# A nanobody against a Synechococcus Spo0E family protein

Our starting design is a nanobody of 118 residues, modelled against a largely helical surface of an aspartyl-phosphate phosphatase Spo0E family protein from an unclassified Synechococcus. All structures and changes in binding here are computed predictions, not laboratory measurements.

The target, possibly one domain of the full protein: MDKAIREQHEQKINYLLSKRKHIEETSGYRVHPDLKLAYSWISDEIKHLKQKIYEQDHLQYEQKTE

The starting nanobody: QVKLEESGGGLVQAGGSLRLSCAASGRTSSINAMGWFRQTPGKERELVAAINWSTGGTHYADSVKGRFTISRDNAKSTVYLQMNSLKPEDTAVYYCAATTLARPLPYWGPGTQVTVSS

Structure prediction before any mutation:
């Protein structure tokens, strides 16, 4: 994965974590029902981006060790 | 700056099927996810199904898993909810919703009534 693209993914993850934390803090004891679509998407997107970084890191590592 | 419009609601017998459609217009390139909520009088709105706009990943409420299917047509900026094996407890107003990063609250459609008779 290109270094610039990896950094872009990491910055987006940090931004999304910040937005999710804000929803959690303003919701208190549970996420308000009307916010669940945004909350669910944010959580899925963070997971997706982390998986992209992980897969690319493992492909690069495997290629270097061969 | 996203407008949503539902269609496909109506009256159906228990065990029957309906297909809801929701067309998005306006700044649709900013949409990250779309979904369907439902609400009965006196109760909180419930997220029924959601689809991640970029990945196509889906999520369903436990009460509808195996019976409802959310899908999308990105070219038409449209989301669908196929509702099979309908039960009287599925009776509700169904709202299309879309979320962007600009705000945590979704854009809402005006809602469409689904009534399942026993």
């Amino acid at each position: 994965m290109d270094k610039a693209i990896r950094e872009q993914h990491e910055q987006k993850i940090n931004y999304l974590l910040s937005k999710r934390k804000h929803i959690e803090e303003t919701s208190g004891y549970r996420v308000h029902p009307d916010l669940k679509l945004a909350y669910s998407w944010i959580s899925d997107e963070i997971k997706h981006l982390k998986q992209k970084i992980y897969e690319q890191d493992h492909l690069q590592y495997e290629q270097k060790t061969e | 700056q996203v407008k949503l419009e539902e269609s496909g609601g109506g009256l159906v017998q228990a065990g029957g099927s309906l297909r809801l459609s929701c067309a998005a217009s306006g700044r649709t390139s900013s949409i990250n996810a779309m979904g369907w909520f439902r609400q009965t009088p006196g109760k909180e709105r419930e997220l029924v199904a959601a689809i991640n706009w970029s990945t196509g990943g889906t999520h369903y409420a436990d009460s509808v898993k195996g019976r409802f299917t959310i899908s999308r047509d990105n070219a038409k900026s449209t989301v669908y909810l196929q509702m099979n094996s309908l039960k009287p407890e599925d009776t509700a107003v169904y709202y299309c919703a879309a979320t962007t990063l600009a705000r945590p609250l979704p854009y809402w459609g005006p809602g469409t009534q689904v009534t399942v008779s026993s």

Numbering runs sequentially along each chain, without an antibody scheme. The binder's loops gather around target Trp41, which meets Asn32 and Ala33 from CDR1, Asn52 from CDR2 and Leu101 from CDR3. Target Leu37 lies against Thr99 of CDR3 and the framework's Phe37 and Leu47. The framework also supplies salt bridges, from binder Glu44 to target Arg30 and from binder Arg45 to target Asp34.

Each candidate carries substitutions in the binder and is compared with the best design so far, which we call the reference.

1. We begin with Asn32→Val in CDR1 and Pro106→Ser in CDR3. Asn32 rests against target Trp41 and shares a backbone hydrogen bond with it, while Pro106 only grazes target Asp34. The candidate comes out behind in the prediction, so the starting design stays. No reliable bound arrangement emerges, and we cannot tell which substitution is responsible.

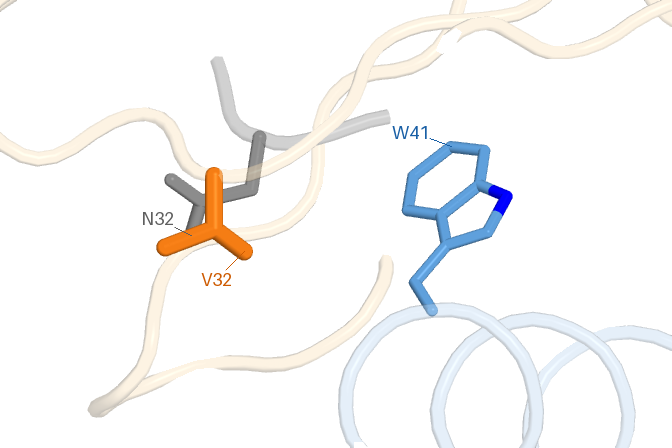
Asn32→Val beside target Trp41, with the old side chain in gray, the new one in orange and the target in blue. Here and below, any dashes link polar atoms that lie close in one sampled model; some don't hold up in repeat predictions, and the text doesn't count them.

2. Next is His59→Asn in CDR2, where the histidine just brushes target Ser40. The substitution is predicted to be neutral and is not kept. Asn59 does form a hydrogen bond to Ser40, and binder Ala33 gains contact with target Leu37. Perhaps the new bond merely repays the cost of taking polar groups out of water.

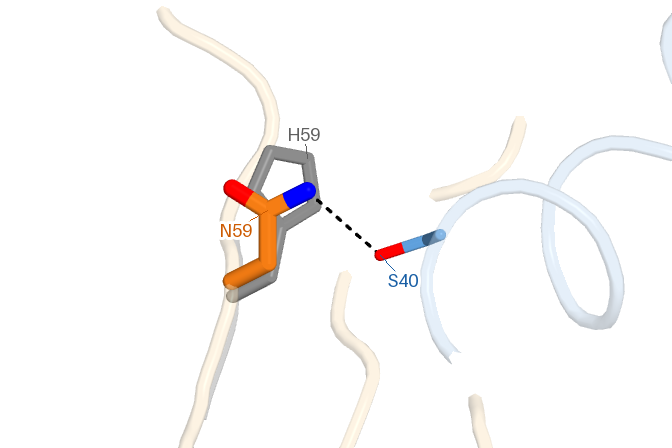
His59→Asn, shown with target Ser40.

3. In CDR3, we combine Thr99→Val, Leu101→Met and Leu105→Val. Thr99 lies against target Leu37 and Ala38, Leu101 against target Tyr15 and Trp41, and Leu105 against target Leu35. Together they are predicted to stabilize the complex, and this becomes the reference. Val99 keeps the same neighbours, Met101 adds target Leu16 and a backbone hydrogen bond with target Lys19, and Val105 nearly loses Leu35. Replacing a hydroxyl with a methyl plausibly suits the nonpolar patch, and flexible methionine may reach farther, though neither effect is isolated.

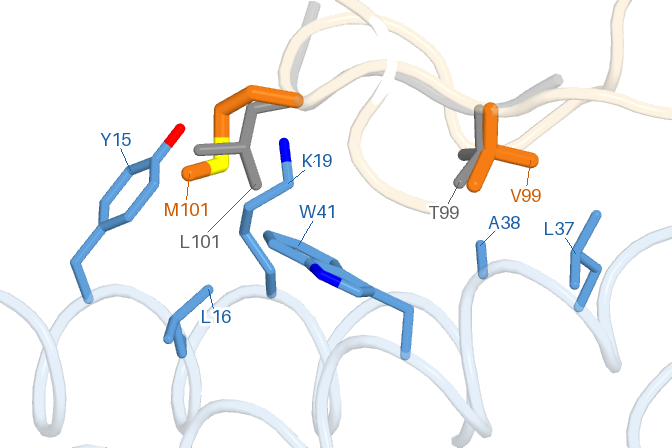
Leu101→Met and Thr99→Val among target Tyr15, Leu16, Lys19, Leu37, Ala38 and Trp41.

4. Asn32→Leu, on its own, replaces the CDR1 residue that leans on target Trp41 and shares a backbone hydrogen bond with it. This is predicted to be deleterious, and we keep the reference. The binder cannot be placed with confidence. Since the valine candidate also fell behind, a small polar side chain may suit this position better, possibly by supporting the loop's shape.

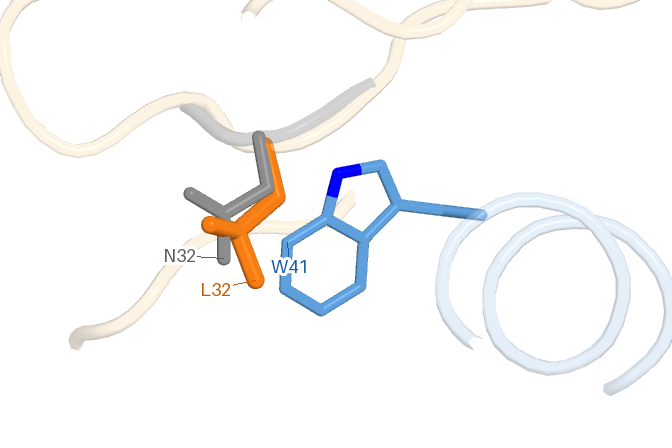
Asn32→Leu laid onto the earlier design's pose, beside target Trp41.

5. Now take Ala97→Trp, Val99→Met and Met101→Gln, all in CDR3. Ala97 skims target Leu37, and Val99 covers that leucine and target Ala38. Met101 meets target Tyr15, Leu16 and Trp41, with a backbone hydrogen bond to Lys19. The prediction puts this candidate far behind, and it is dropped. Its binding geometry is uncertain, so crowding near Leu37 and lost hydrophobic contact at binder position 101 are only possibilities.

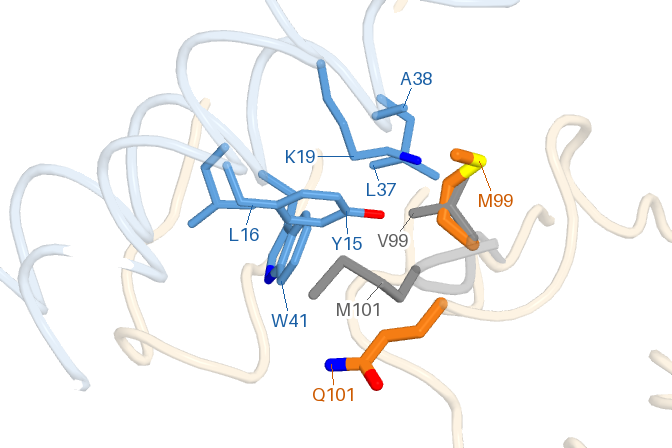
Met101→Gln and Val99→Met laid onto the earlier design's pose, with target Tyr15, Leu16, Lys19, Leu37, Ala38 and Trp41.

6. This candidate pairs Asn32→Asp with Pro104→Leu. Asn32 still sits on target Trp41, while Pro104 in CDR3 makes only glancing contact with target Ile23, Asp34, Leu35 and Ala38. The pair is predicted to be beneficial, and both enter the reference. Asp32 preserves the asparagine's contacts, and Leu104 settles against target Lys19 and Ala38. Binder Met101 gains target Lys12 but loses Leu16 and the bond to Lys19. Fuller packing by leucine is a likely contributor, although the aspartate may also matter.

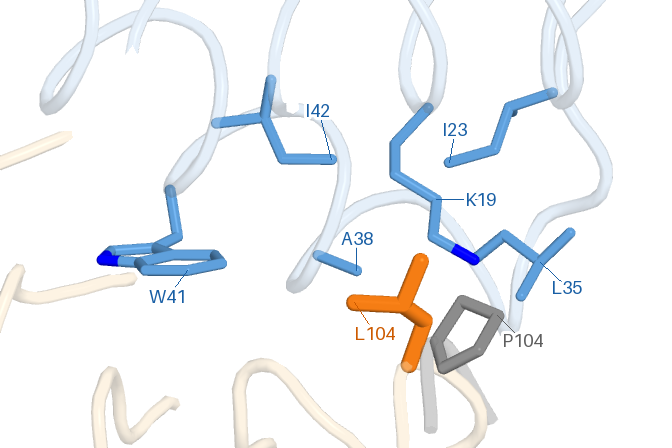
Pro104→Leu amid target Lys19, Ile23, Leu35, Ala38, Trp41 and Ile42.

7. Staying in CDR3, we have Ala97→Leu and Leu104→Val. The alanine hardly reaches target Leu37, and the leucine rests on target Lys19 and Ala38. These substitutions are predicted to destabilize the complex greatly, and neither is retained. There is no dependable structure to inspect. Leucine may be too bulky at position 97, valine may be too short at 104, or both.

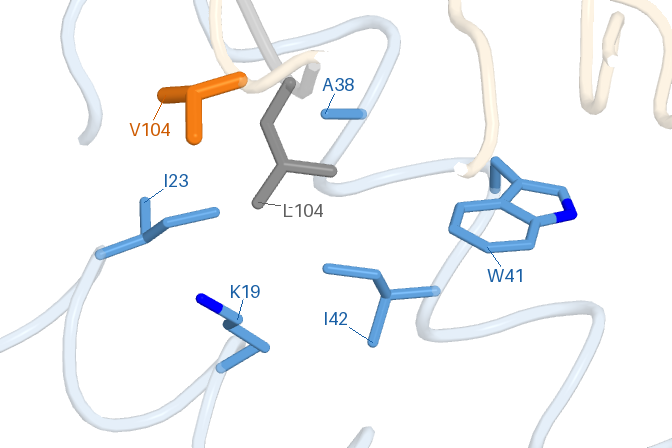
Leu104→Val laid onto the earlier design's pose, near target Lys19, Ile23, Ala38, Trp41 and Ile42.

8. Ala33→Val in CDR1 comes with Asn52→Met and Thr55→Tyr in CDR2. In the reference, Ala33 and Asn52 touch target Trp41, and Asn52 hydrogen-bonds to target Asp44 and Glu45. Thr55 also bonds to Asp44 and lies against target His48. The candidate comes out behind in the prediction and is set aside. Val33 adds contact with target Leu37, and Tyr55 keeps the threonine's partners. Met52 touches Trp41 and Asp44 without hydrogen bonding, and binder Asp32 loses its backbone bond with Trp41. The lost polar interactions may outweigh the added packing.

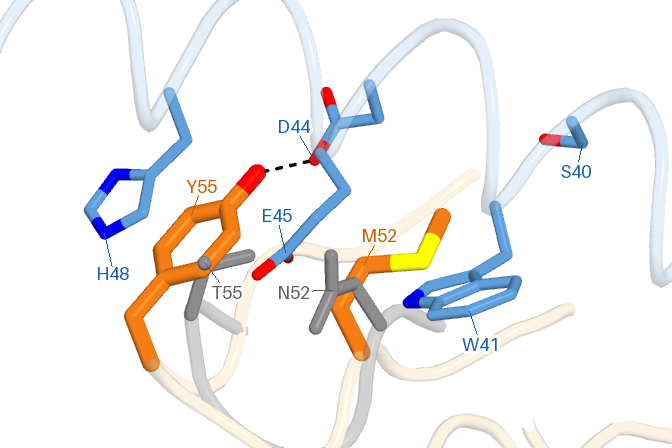
Asn52→Met and Thr55→Tyr with target Ser40, Trp41, Asp44, Glu45 and His48.

9. Consider Ala98→Trp and Val105→Ala, at CDR3 positions that lightly touch target Leu37 and Leu35, respectively. The predicted result is a tie, leaving the reference unchanged. Both new residues remain marginal contacts, while binder His59 and Pro106 come to rest on target Ser40 and Asp34, respectively. Tolerance of such size changes suggests that neither substituted side chain carries much of the interface.

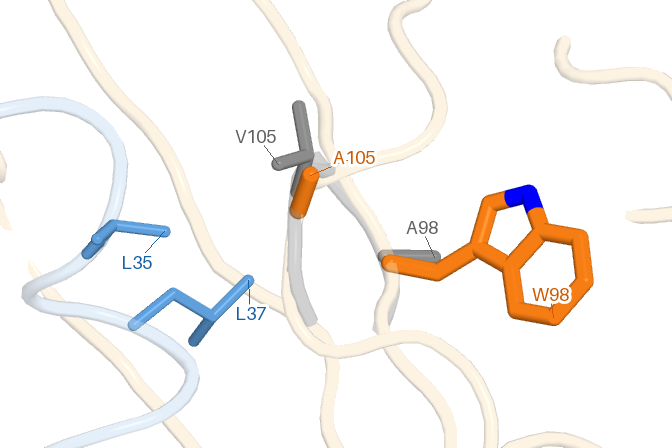
Ala98→Trp and Val105→Ala alongside target Leu35 and Leu37.

10. Here Gly35→Ile in CDR1 accompanies Thr55→Val in CDR2. Gly35 just reaches target Leu37, and Thr55 hydrogen-bonds to target Asp44 while contacting His48. The combination is predicted to be strongly deleterious and is discarded. With no trustworthy placement of the binder, we can only reason from chemistry: valine removes a hydrogen-bonding hydroxyl, and isoleucine may not fit where there was no side chain.

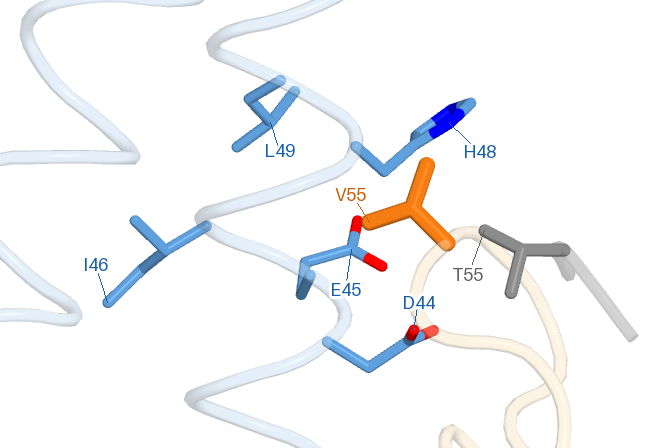
Thr55→Val laid onto the earlier design's pose, with target Asp44, Glu45, Ile46, His48 and Leu49.

11. Thr55→Pro alone changes that same threonine, with its hydrogen bond to target Asp44 and its contact with target His48. It comes out ahead in the prediction and joins the reference. Pro55 keeps His48 but gives up the bond. Binder His59 now lies against Asp44 and hydrogen-bonds to it and to target Ser40. Meanwhile, binder Asp32 and Asn52 lose their bonds to target Trp41 and Glu45, respectively. Proline restricts the backbone, so it may hold CDR2 in a shape that engages His59.

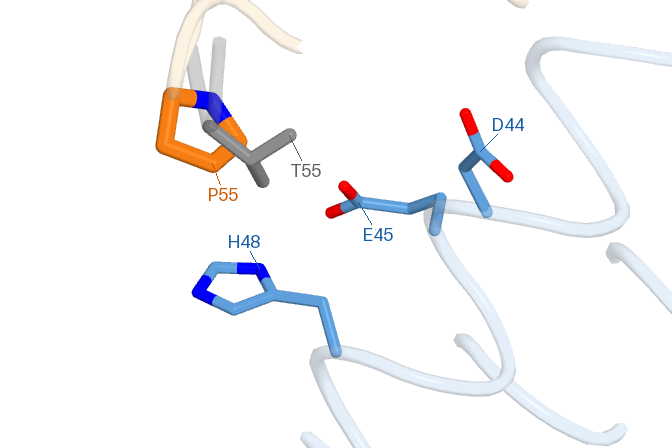
Thr55→Pro next to target Asp44, Glu45 and His48.

12. Also in CDR2, we try Ala50→Ser and Ser54→Tyr. Ala50 has only a faint contact with target Leu37, as does Ser54 with target Glu45. The pair is predicted to be neutral, so the reference stands. Ser50 grazes target Leu37 and Ser40, and Tyr54 leans on target His48. That added aromatic contact brings no evident benefit, and the contacts do not tell us why.

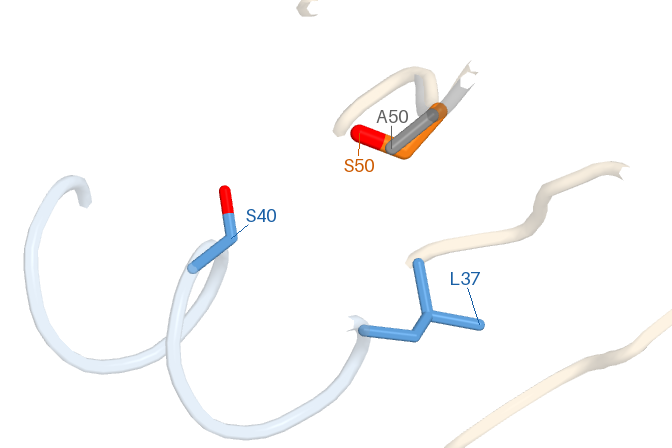
Ala50→Ser with target Leu37 and Ser40.

13. Our next substitutions are Pro55→Ser and Leu104→Phe. Pro55 sits against target His48, and Leu104 now contacts target Lys19, Ala38 and Ile42. This candidate comes out level in the prediction and is not adopted. Phe104 adds target Ile23, and Ser55 hydrogen-bonds to target Asp44. Binder Asp32 and Asn52 regain their earlier bonds, while His59 loses its bonds to target Ser40 and Asp44. Gains and losses may cancel, or each substitution may simply be tolerated.

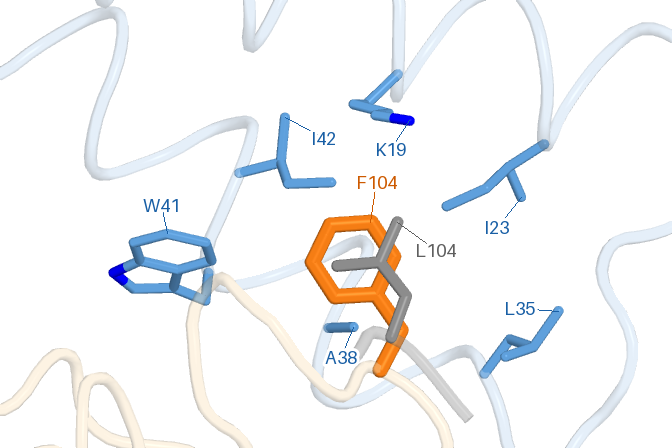
Leu104→Phe among target Lys19, Ile23, Leu35, Ala38, Trp41 and Ile42.

14. Asn52→Ile, Ser54→Thr and Leu104→Val arrive together. Asn52 touches target Trp41 and hydrogen-bonds to Asp44, Ser54 skims target Glu45, and Leu104 covers target Lys19, Ala38 and Ile42. A large destabilization is predicted, and the reference holds. The binder's position is unresolved. Isoleucine cannot make the amide's hydrogen bond and valine shortens the reach at 104, so either could contribute, and we cannot rule out the threonine.

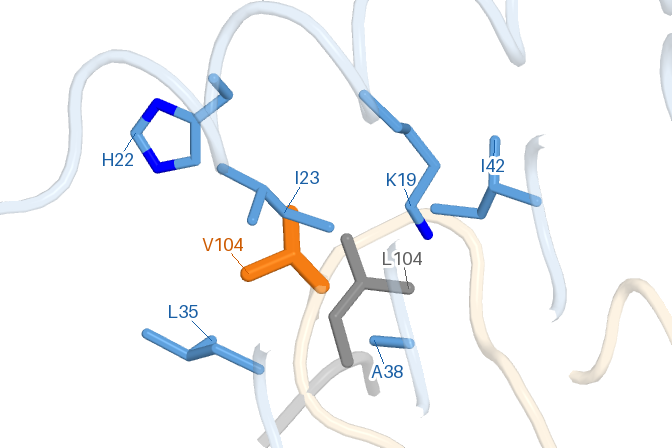
Leu104→Val with target Lys19, His22, Ile23, Leu35, Ala38 and Ile42.

15. We now see Ala50→Ser by itself, at the edge of contact with target Leu37. Predicted binding is essentially unchanged, and alanine stays. The serine only brushes target Leu37 and Ser40, as it did when paired with Tyr54. Its hydroxyl apparently has room but finds no useful partner.

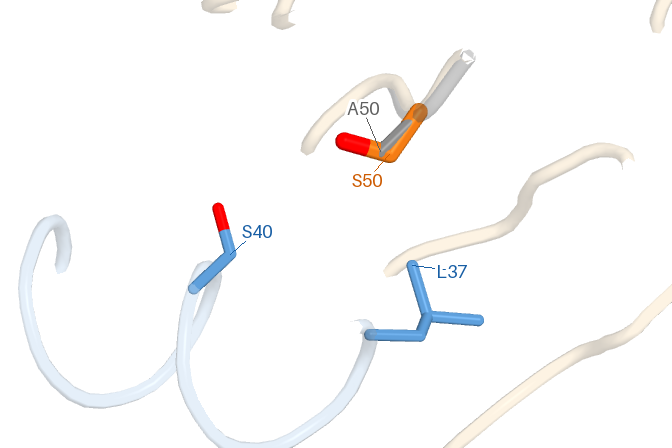
Ala50→Ser beside target Leu37 and Ser40.

16. Ala97→Pro alters the base of CDR3, where alanine scarcely meets target Leu37. The candidate falls far behind in the prediction and is not carried forward. Pro97 actually makes fuller contact with Leu37, so lost packing there does not explain the result. Proline removes a backbone NH and may distort the strand leading into the loop. Together with the tryptophan and leucine candidates, this suggests a need for a small residue with an ordinary backbone.

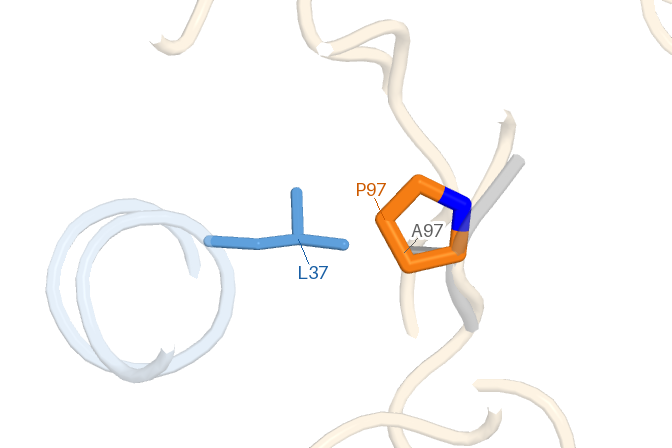
Ala97→Pro next to target Leu37.

17. With Asn52→Asp, we change the CDR2 residue that lies on target Trp41 and hydrogen-bonds to target Asp44. The substitution is predicted to be highly deleterious, so asparagine remains. The binder adopts a different pose, with Asp52 close to the like charge of target Glu45. Aspartate has nearly the same shape, but it replaces a hydrogen-bond donor with a negative charge, which this acidic stretch of helix probably repels.

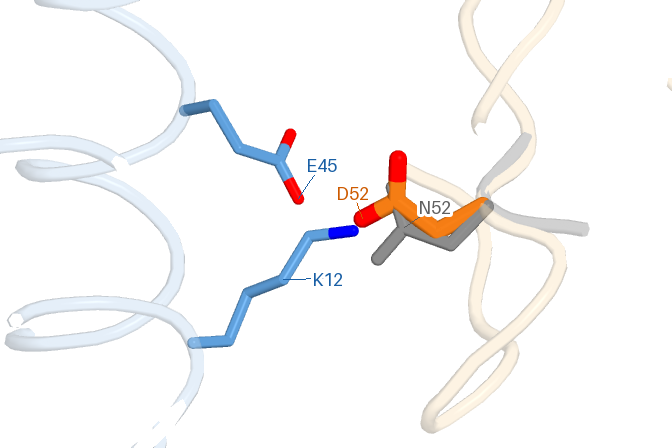
Asn52→Asp with target Lys12 and Glu45, the old binder laid onto the new pose.

18. Met101→Arg replaces a CDR3 side chain that, in the current reference, spans target Lys12, Tyr15, Leu16 and Trp41. It is predicted to destabilize the complex severely, and we retain methionine. Arg101 still touches Trp41 and makes a backbone hydrogen bond with Tyr15, but the packing against Lys12, Tyr15 and Leu16 is gone. A charged group likely suits this mostly nonpolar patch poorly, especially with target lysines nearby.

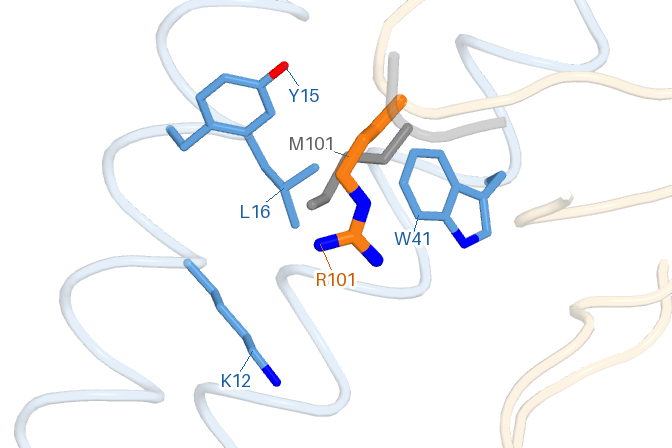
Met101→Arg among target Lys12, Tyr15, Leu16 and Trp41.

The best design overall is candidate 11, carrying Asn32→Asp, Thr55→Pro, Thr99→Val, Leu101→Met, Pro104→Leu and Leu105→Val. It comes out far ahead of the start in the prediction, with moderate confidence in its modelled interface.

Its sequence: QVKLEESGGGLVQAGGSLRLSCAASGRTSSIDAMGWFRQTPGKERELVAAINWSPGGTHYADSVKGRFTISRDNAKSTVYLQMNSLKPEDTAVYYCAAVTMARLVPYWGPGTQVTVSS

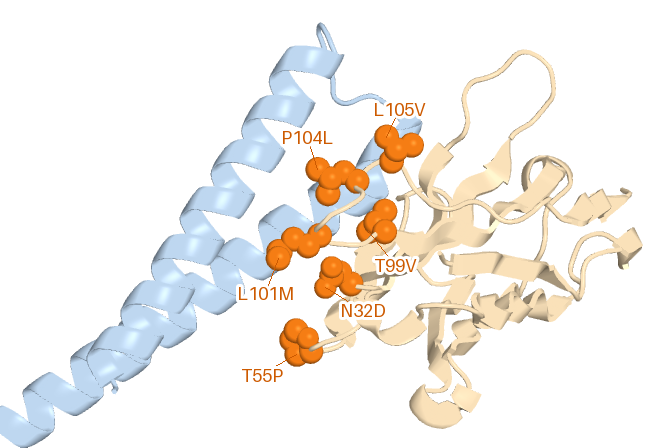
The whole final complex, with the target in pale blue, the binder in pale orange and side chains that differ from the start as orange spheres.

So what does this target want from a binder? The predictions favor nonpolar CDR3 side chains along its helices: Val99 on target Leu37 and Ala38, Met101 around target Tyr15 and Trp41, and Leu104 on target Lys19, Ala38 and Ile42. These arrived in combinations, so their individual shares are uncertain. Phenylalanine also appears acceptable at 104, while binder positions 50, 98 and 105 seem tolerant of the changes tried.

Around target Trp41 and the acidic Asp44 and Glu45, the favored binder has aspartate or asparagine at 32, alanine at 33 and a neutral hydrogen-bond donor, asparagine, at 52. Pro55 rests on target His48, with binder His59 bonding to target Ser40 and Asp44. The framework's Phe37, Leu47 and Trp108 contacts and its Glu44 and Arg45 salt bridges are present in both the starting and final designs, though no candidate tests them.

The clearest things to avoid in the binder, each predicted to be deleterious alone, are leucine at 32, aspartate at 52, proline at 97 and arginine at 101. Bulk at 35 or 97, nonpolar residues at 52 and valine at 104 also look unfavorable in the predictions, but that evidence comes only from combined substitutions.